Designing a minibinder against an Actinomycetota 23S rRNA (guanosine(2251)-2'-O)-methyltransferase

This site poses a problem of mixed chemistry. A tryptophan and several aliphatic side chains offer nonpolar surface, but they lie among acids, bases and loop backbone groups that need polar partners. A binder has to cover the first kind of surface while accommodating the second.

The target methyltransferase: MLGRRPDRPHVTREPAAAKRGLGGEQVEGRQAVAELLAARRRQVIDVWIAQELDPAPILDRIEKLATDARVPVRRVSRSRIDSVAASDAPQGVLAHARPLPEADFEDLCRPAAAPGGAKPFVLAVDGVTDPHNLGALLRSAEAAGATGAVLARHRAVHVTPTVAKAAAGAIERVPMAIVAGIPAALARAKELGCWVVGLAGDGDQSLFDGLPVADEAILLVVGAEGAGLSRLARARCDLVVSIPMKGRLPSLNVSAAGALALFEVSRRR

The starting binder, 78 residues long: SELERELEAAQARYLRAAERLYDVRRRRAEDGEDDEEDEEDDEDEDEGTPEGRARREFRTSRRRAFDLRIELREEERR

Here is the predicted structure of the unmutated complex.
């Protein structure tokens, strides 16, 4: 023993699980593959295109992007693509790539070093396990101008082919970090100068009554559908907001709620 | 403006408190003490310790800065 305590907080659950990456090795769907190639942020191994597809401008773009990047394009049967695909509708196109690069969480919480450095606008996802919801949240985050996203290492979905397709390329544009736990990440983000706003059905005020820190370094937290924010995550928010419901249904889908919150922040920036 | 100066002062205060808190926790980890995550409520801070004092100062300074941002934003609407 080199005199080190176990390298985890007391009773860390899965030290070896710290090696589970973001995913993204198989990307399916025309838009998602086009964005993978266009972003040039990670090595693309190959692109598969089904034989006998109807012509479409996006297919031409994919082929041009692959050629420019010197990525092999393989023509395979539609049935071969469907047998390999994990998502519902690969649209006759998939690609293999190295895993998504992990961003450093603390770097996401600091102003960008680039000229005109944008203040952090980070989406933290606590307990979302449905890949369609995660993909939609990431798509909304990219569209709203989020500068990063944070996923938990455990009890959370990472970037599967379904997530990548639902995100429609956003996984290639939004830097993502993995943290051991969202509550601890929120506490650290506050120490780094971020303001933490949580979204919950029982929030202390309406999302629409003003976000006094929306134009600052901000971390927006969305929680699990149903259970919402954990007690500790909620306690670490500087403000918890809700979306007023005027109908009889008790809740809104988490990706829809997240989109509303993301764009309310975005429009104030 | 006076509100802007008060806000800047409150922000500097909580960031300094955050640095003290980080240093205290970092030093504990390097000394081989348990690097326990604070997974419980933060309300019971022991102000008799450097960590407890830093946590309280951090919390109160952040609350002050948050309130000042509300005031500044309302003043700008006028």
């Amino acid at each position: 023993m080199l005199g080190r305590r176990p390298d985890r907080p007391h009773v860390t659950r899965e030290p070896a699980a710290a090696k589970r990456g973001l995913g993204g090795e198989q990307v399916e769907g025309r838009q998602a593959v086009a964005e993978l190639l266009a972003a040039r942020r990670r090595q693309v191994i190959d692109v598969w295109i089904a034989q006998e597809l109807d012509p479409a401008p996006i297919l031409d773009r994919i082929e041009k992007l692959a050629t420019d990047a010197r990525v092999p394009v393989r023509r395979v049967s539609r049935s071969r693509i469907d047998s390999v695909a994990a998502s519902d509708a690969p649209q006759g196109v998939l690609a293999h790539a190295r895993p998504l690069p992990e961003a450093d969480f603390e770097d996401l919480c600091r102003p960008a070093a680039a000229p005109g450095g944008a203040k952090p606008f980070v989406l933290a996802v606590d307990g979302v396990t449905d890949p369609h919801n995660l993909g939609a949240l990431l798509r909304s985050a990219e569209a709203a101008g989020a500068t990063g996203a944070v996923l938990a290492r455990h009890r959370a979905v990472h970037v599967t082919p379904t997530v990548a397709k639902a995100a429609a390329g956003a996984i290639e544009r939004v830097p993502m970090a993995i943290v051991a736990g969202i509550p601890a990440a929120l506490a650290r983000a506050k120490e780094l100068g971020c303001w933490v706003v949580g979204l919950a059905g029982d929030g202390d005020q309406s999302l629409f009554d003003g976000l006094p820190v929306a134009d600052e370094a901000i971390l927006l937290v969305v929680g699990a559908e149903g259970a919402g924010l954990s007690r500790l995550a909620r306690a670490r928010c500087d403000l918890v907001v809700s979306i007023p419901m005027k109908g009889r249904l008790p809740s809104l889908n988490v990706s829809a709620a997240g989109a509303l919150a993301l764009f309310e922040v975005s429009r104030r920036r | 403006s006076e509100l802007e100066r008060e806000l800047e002062a409150a922000q500097a205060r909580y960031l300094r408190a955050a640095e003290r808190l980080y240093d205290v926790r970092r030093r504990r980890a390097e000394d081989g003490e348990d690097d326990e995550e604070d997974e419980e409520d933060d309300e019971d801070e022991d102000e008799g310790t450097p960590e407890g004092r830093a946590r309280r100062e951090f919390r109160t300074s952040r609350r002050r800065a948050f309130d000042l941002r509300i005031e500044l934003r309302e003043e700008e609407r006028r």

All structures and outcomes here come from evaluating computer-generated interfaces, and none is measured.

At the start, binder helices 1 and 3 meet the target around W195, a strand residue. To one side lie the target's helical R188, K190 and E191, and to the other its loop residues P212, V213 and E216. Substitutions always refer to the binder. Each mutant is made from the current lead and compared with it, beginning with the starting design.

1. Is R69N a good idea or a bad idea for predicted binding? Result: A good idea; predicted affinity rises. R69, in helix 3, packs against target E216 and forms a salt bridge with it. The shorter, neutral N69 hydrogen-bonds to E216 and to the backbone of target V213, against which it also packs. In helix 1, Q11 gains a hydrogen bond to target E216, and Y14 gains one to the backbone of target G193. A compact amide may fit this loop better than a long cation does. This mutant becomes the current lead.

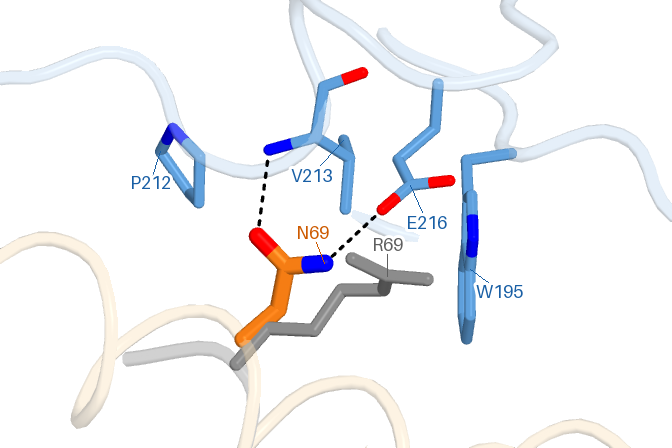
R69N beside target W195, P212, V213 and E216, with the old side chain gray, the new one orange and target residues blue. These views use one predicted model apiece and draw its polar contacts as dashes; the text follows the consensus of the predictions, so the two can differ.

2. Does Y22I carry any predicted binding penalty? Result: None, and no bonus either. Y22, in helix 1, only grazes target R188, while I22 rests against target E191. One modest contact seems to stand in for another, and the lead keeps Y22.

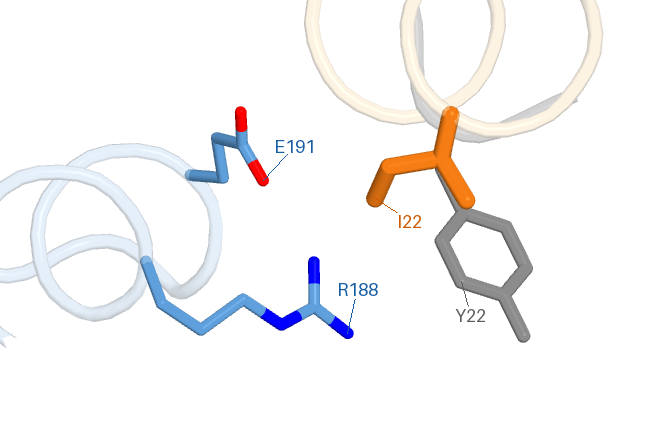
Y22I near target R188 and E191.

3. What does L15H do to the computed strength of the complex? Result: It weakens it. L15, in helix 1, brushes target L192 and G193. H15 brushes only G193, and binder A18 loses its packing against target E191. The rigid, polar ring may sit poorly so near the target's backbone, although such light contacts explain little. L15 stays.

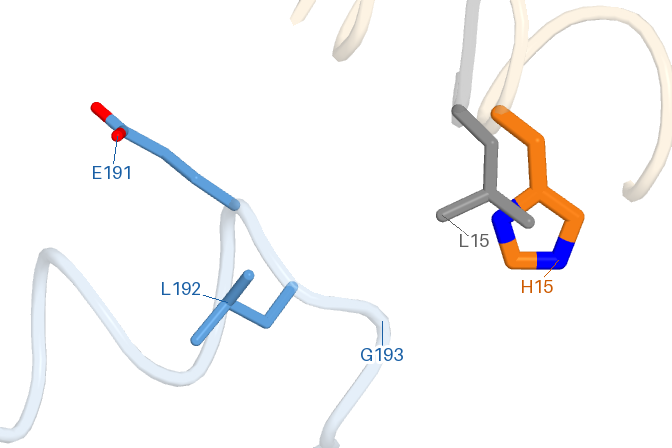
L15H near target E191, L192 and G193.

4. True or false: E43A would boost the binder's predicted affinity. Result: False; it stays about level. Neither side chain at this helix 2 position makes a lasting contact with the target. Elsewhere, N69 loses its hydrogen bond to the target V213 backbone and binder R62 comes close to the like-charged target K190, with no clear net effect. The lead is unchanged.

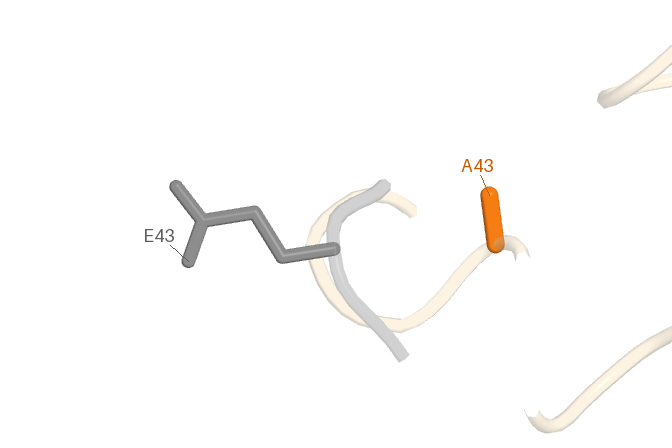
E43A, with the old binder laid onto the new pose and no target residue near enough to draw.

5. How does predicted affinity change with F58I/F66M? Result: It falls sharply. Both positions are in helix 3. F58 lies against target K190 and E191, whose side chains have nonpolar stems, but I58 makes no steady contact. M66 keeps the packing of F66 against target W195, P212 and V213, and exchanges L239 for D238. The binder also shifts, and Y14 leaves target W195. Lost packing at 58 is a plausible cause, but the two substitutions cannot be separated here. Neither is kept.

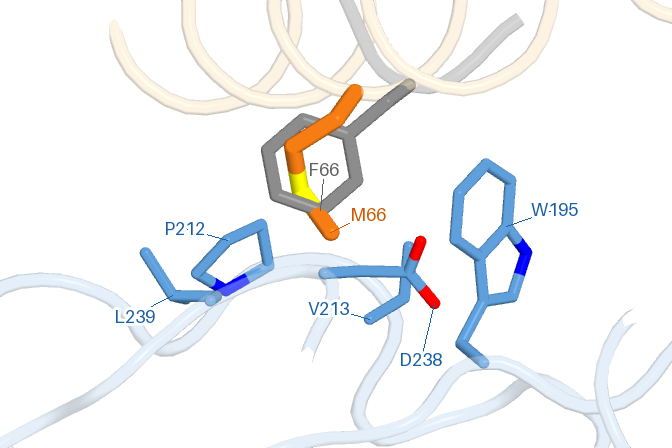
F66M among target W195, P212, V213, D238 and L239.

6. Is E43D a good or a bad move for modelled binding? Result: Neither, really; modelled binding holds steady. The shorter acid, like the original, has no consistent partner on the target. Together with the alanine mutant, this suggests that position 43 contributes little. E43 remains.

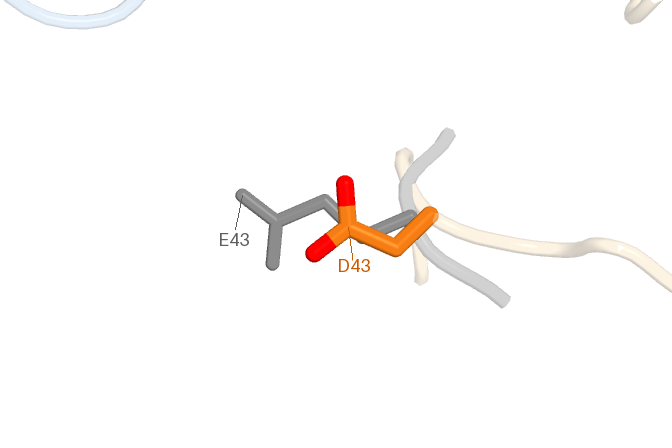
E43D, with the old binder laid onto the new pose and no target residue within drawing range.

7. Is any binding penalty expected from A18Q? Result: Yes, a large one is predicted. A18, in helix 1, packs against target E191. With glutamine, the complex cannot be modelled reliably, so its contacts are unknown. A likely inference is that the helix passes too close to the target to admit a longer side chain. The substitution is dropped.

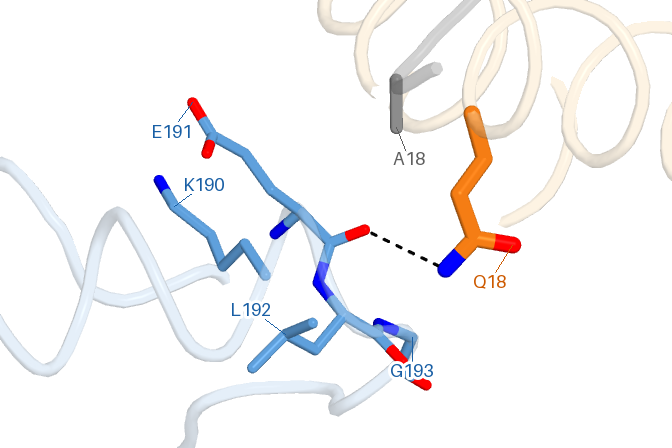
A18Q near target K190, E191, L192 and G193.

8. What does Q11N/Y14R do to the predicted strength of the complex? Result: It strengthens it. In helix 1, Q11 hydrogen-bonds to target E216, whereas N11 only skims E216 and W195. R14 preserves the tyrosine's hydrogen bond to the target G193 backbone and its packing on W195, and adds a salt bridge to E216. Binder L15 also settles against target G193. Arginine plausibly suits this spot because it combines a nonpolar stem with a charged, hydrogen-bonding tip, but the gain belongs to the pair. Both substitutions enter the current lead.

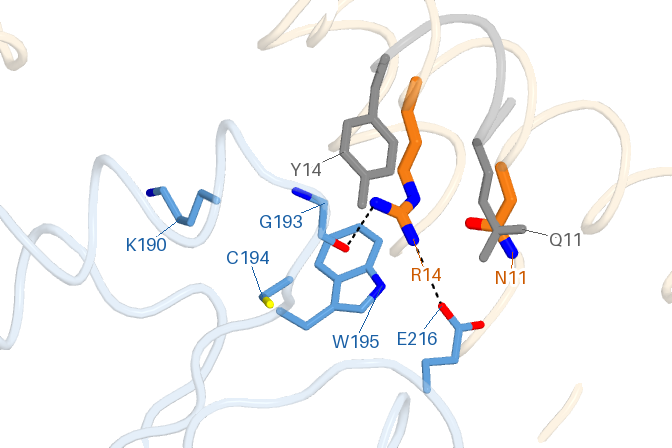
Y14R and Q11N beside target K190, G193, C194, W195 and E216.

9. True or false: F66L would raise computed affinity. Result: False; computed affinity is about the same. F66 covers target W195, P212 and V213. L66 keeps W195 and touches D238 in place of the other two. An aromatic ring therefore seems dispensable here, which points tentatively to F58I as the costlier part of mutant 5. The lead retains F66.

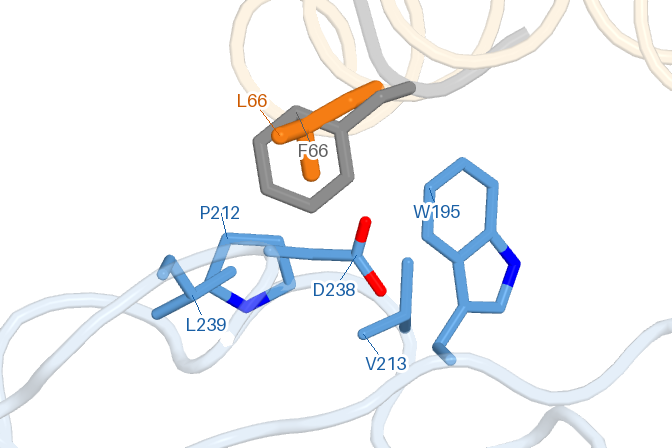
F66L among target W195, P212, V213, D238 and L239.

10. What change in predicted affinity follows from D41N? Result: Predicted affinity holds steady. This substitution removes a negative charge from helix 2, but neither residue engages the target consistently, which probably explains the indifference. It is not carried forward.

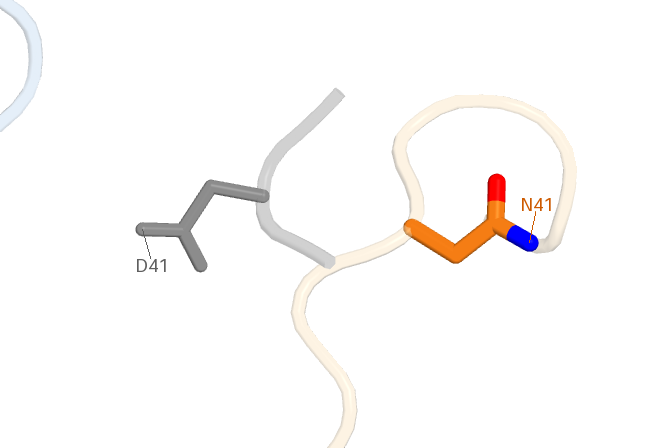
D41N, with the old binder laid onto the new pose and no target residue close enough to show.

11. Is L15M/F58A/A65V a good idea or a bad idea for predicted binding? Result: A bad idea; predicted binding drops steeply. M15 packs on target G193 and V65, in helix 3, on target W195, as their predecessors do. A58, however, loses the phenylalanine's hold on target K190 and E191. Binder R14 and N69 also lose their polar links to target E216. Removing F58 again accompanies a large loss, though the other substitutions may share the blame. The lead stands.

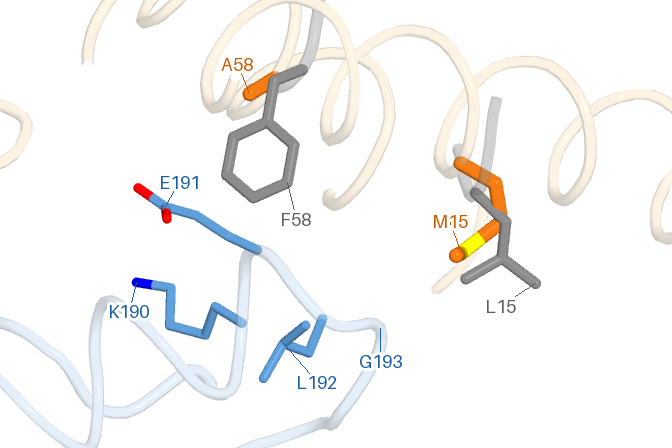
L15M and F58A near target K190, E191, L192 and G193.

12. Does R62E bring any computed binding penalty? Result: Yes, a heavy one. R62, in helix 3, hydrogen-bonds to the backbone of target K190 and C194, packs on K190 and W195, and forms a salt bridge with D238. E62 pairs with the K190 side chain but gives up that network and places a negative charge near D238. Glutamate cannot donate hydrogen bonds to backbone carbonyls, and its new salt bridge appears to be poor compensation. R62 stays.

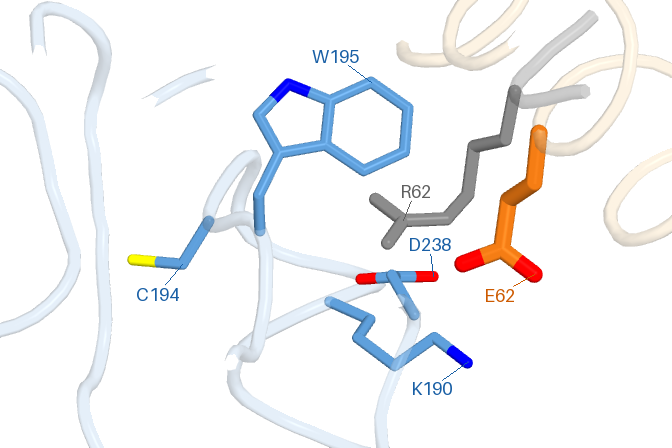
R62E among target K190, C194, W195 and D238.

13. What does R62Y do to the modelled strength of the complex? Result: It weakens it greatly. Y62 still packs on target K190 and W195, and it hydrogen-bonds to D238 and the C194 backbone. Yet it lacks arginine's salt bridge and its bond to the K190 backbone, and binder L15, Y22 and F66 each lose some packing. Both replacements at 62 suggest that this spot needs a positive group able to donate hydrogen bonds in several directions. The lead again keeps R62.

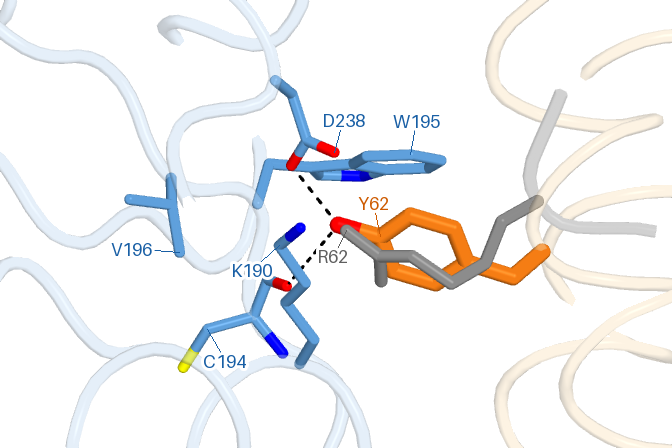
R62Y among target K190, C194, W195, V196 and D238.

14. True or false: A18G/R25K/R77Q would boost predicted affinity. Result: True; predicted affinity goes up. In helix 1, G18 touches target E191 more lightly than alanine does, while K25 preserves the salt bridge that R25 makes with E191. In helix 3, Q77 gives up arginine's hydrogen bond to the backbone of target D209. These contacts do not explain the gain, and no single substitution can take the credit. All three join the current lead.

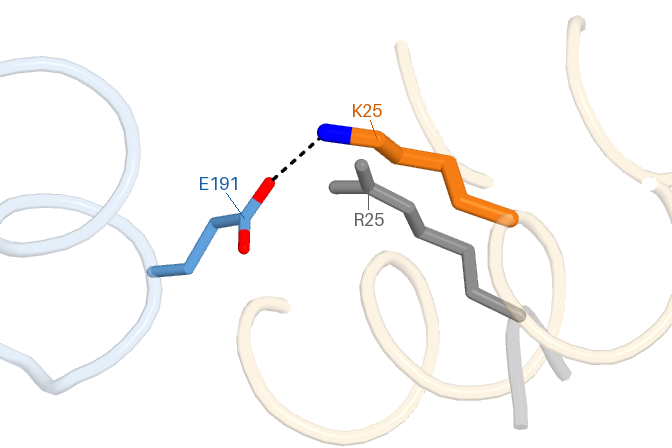
R25K beside target E191.

15. How does predicted affinity respond to R14F/L15Q/G18N? Result: It falls a long way. In the lead, R14 hydrogen-bonds to the target G193 backbone and packs on W195, L15 rests on G193, and G18 skims E191. The mutant has no trustworthy modelled pose, so its contacts cannot be read. Phenylalanine has no side-chain donor, glutamine makes position 15 polar, and asparagine adds bulk at 18. Any of these could matter, and none is kept.

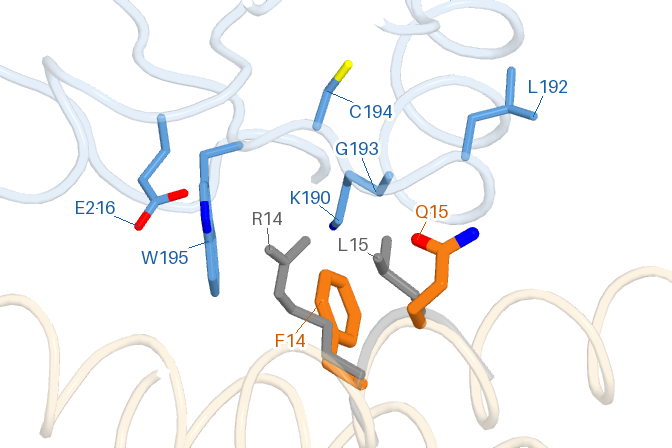
R14F and L15Q, laid onto the earlier design's pose, near target K190, L192, G193, C194, W195 and E216.

The best design overall is mutant 14, which carries Q11N/Y14R/A18G/R25K/R69N/R77Q. It is predicted to bind far better than the starting design, and its interface is modelled with confidence.

Final sequence: SELERELEAANARRLRAGERLYDVKRRRAEDGEDDEEDEEDDEDEDEGTPEGRARREFRTSRRRAFDLNIELREEEQR

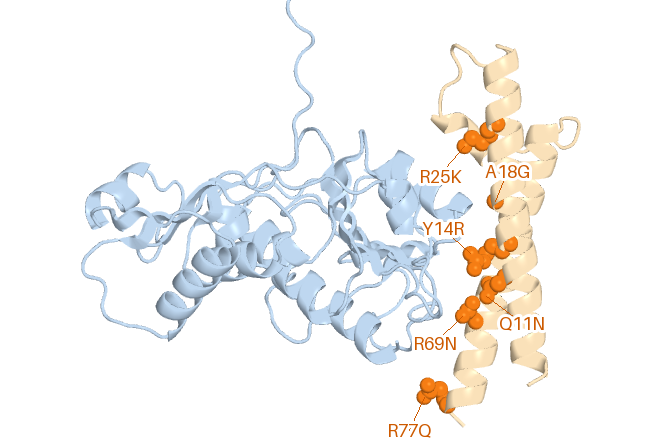
The whole final complex, with the target pale blue, the binder pale orange and side chains that differ from the start shown as orange spheres.

The predictions favor a binder that surrounds target W195 and satisfies the backbone beside it. The clearest requirement is arginine at binder position 62, bridging target D238 and the backbone of K190 and C194. Binder A65, F66 and I70 cover the target's nonpolar patch at W195, P212 and V213, with leucine tolerated at 66. F58 against target K190 and E191 looks worth keeping, although it is never changed alone.

At binder position 14, the predictions favor a side chain that packs on target W195 and hydrogen-bonds to the G193 backbone. At 69 they prefer asparagine to arginine. The links from both positions to target E216 are absent from the final model, so these may be secondary. At the edges, binder K25 and R73 pair with target E191 and D215.

The changes to avoid are glutamate or tyrosine at binder position 62, histidine in place of L15, and probably anything larger than alanine at 18. The substitutions tried at 22, 41 and 43 make little predicted difference.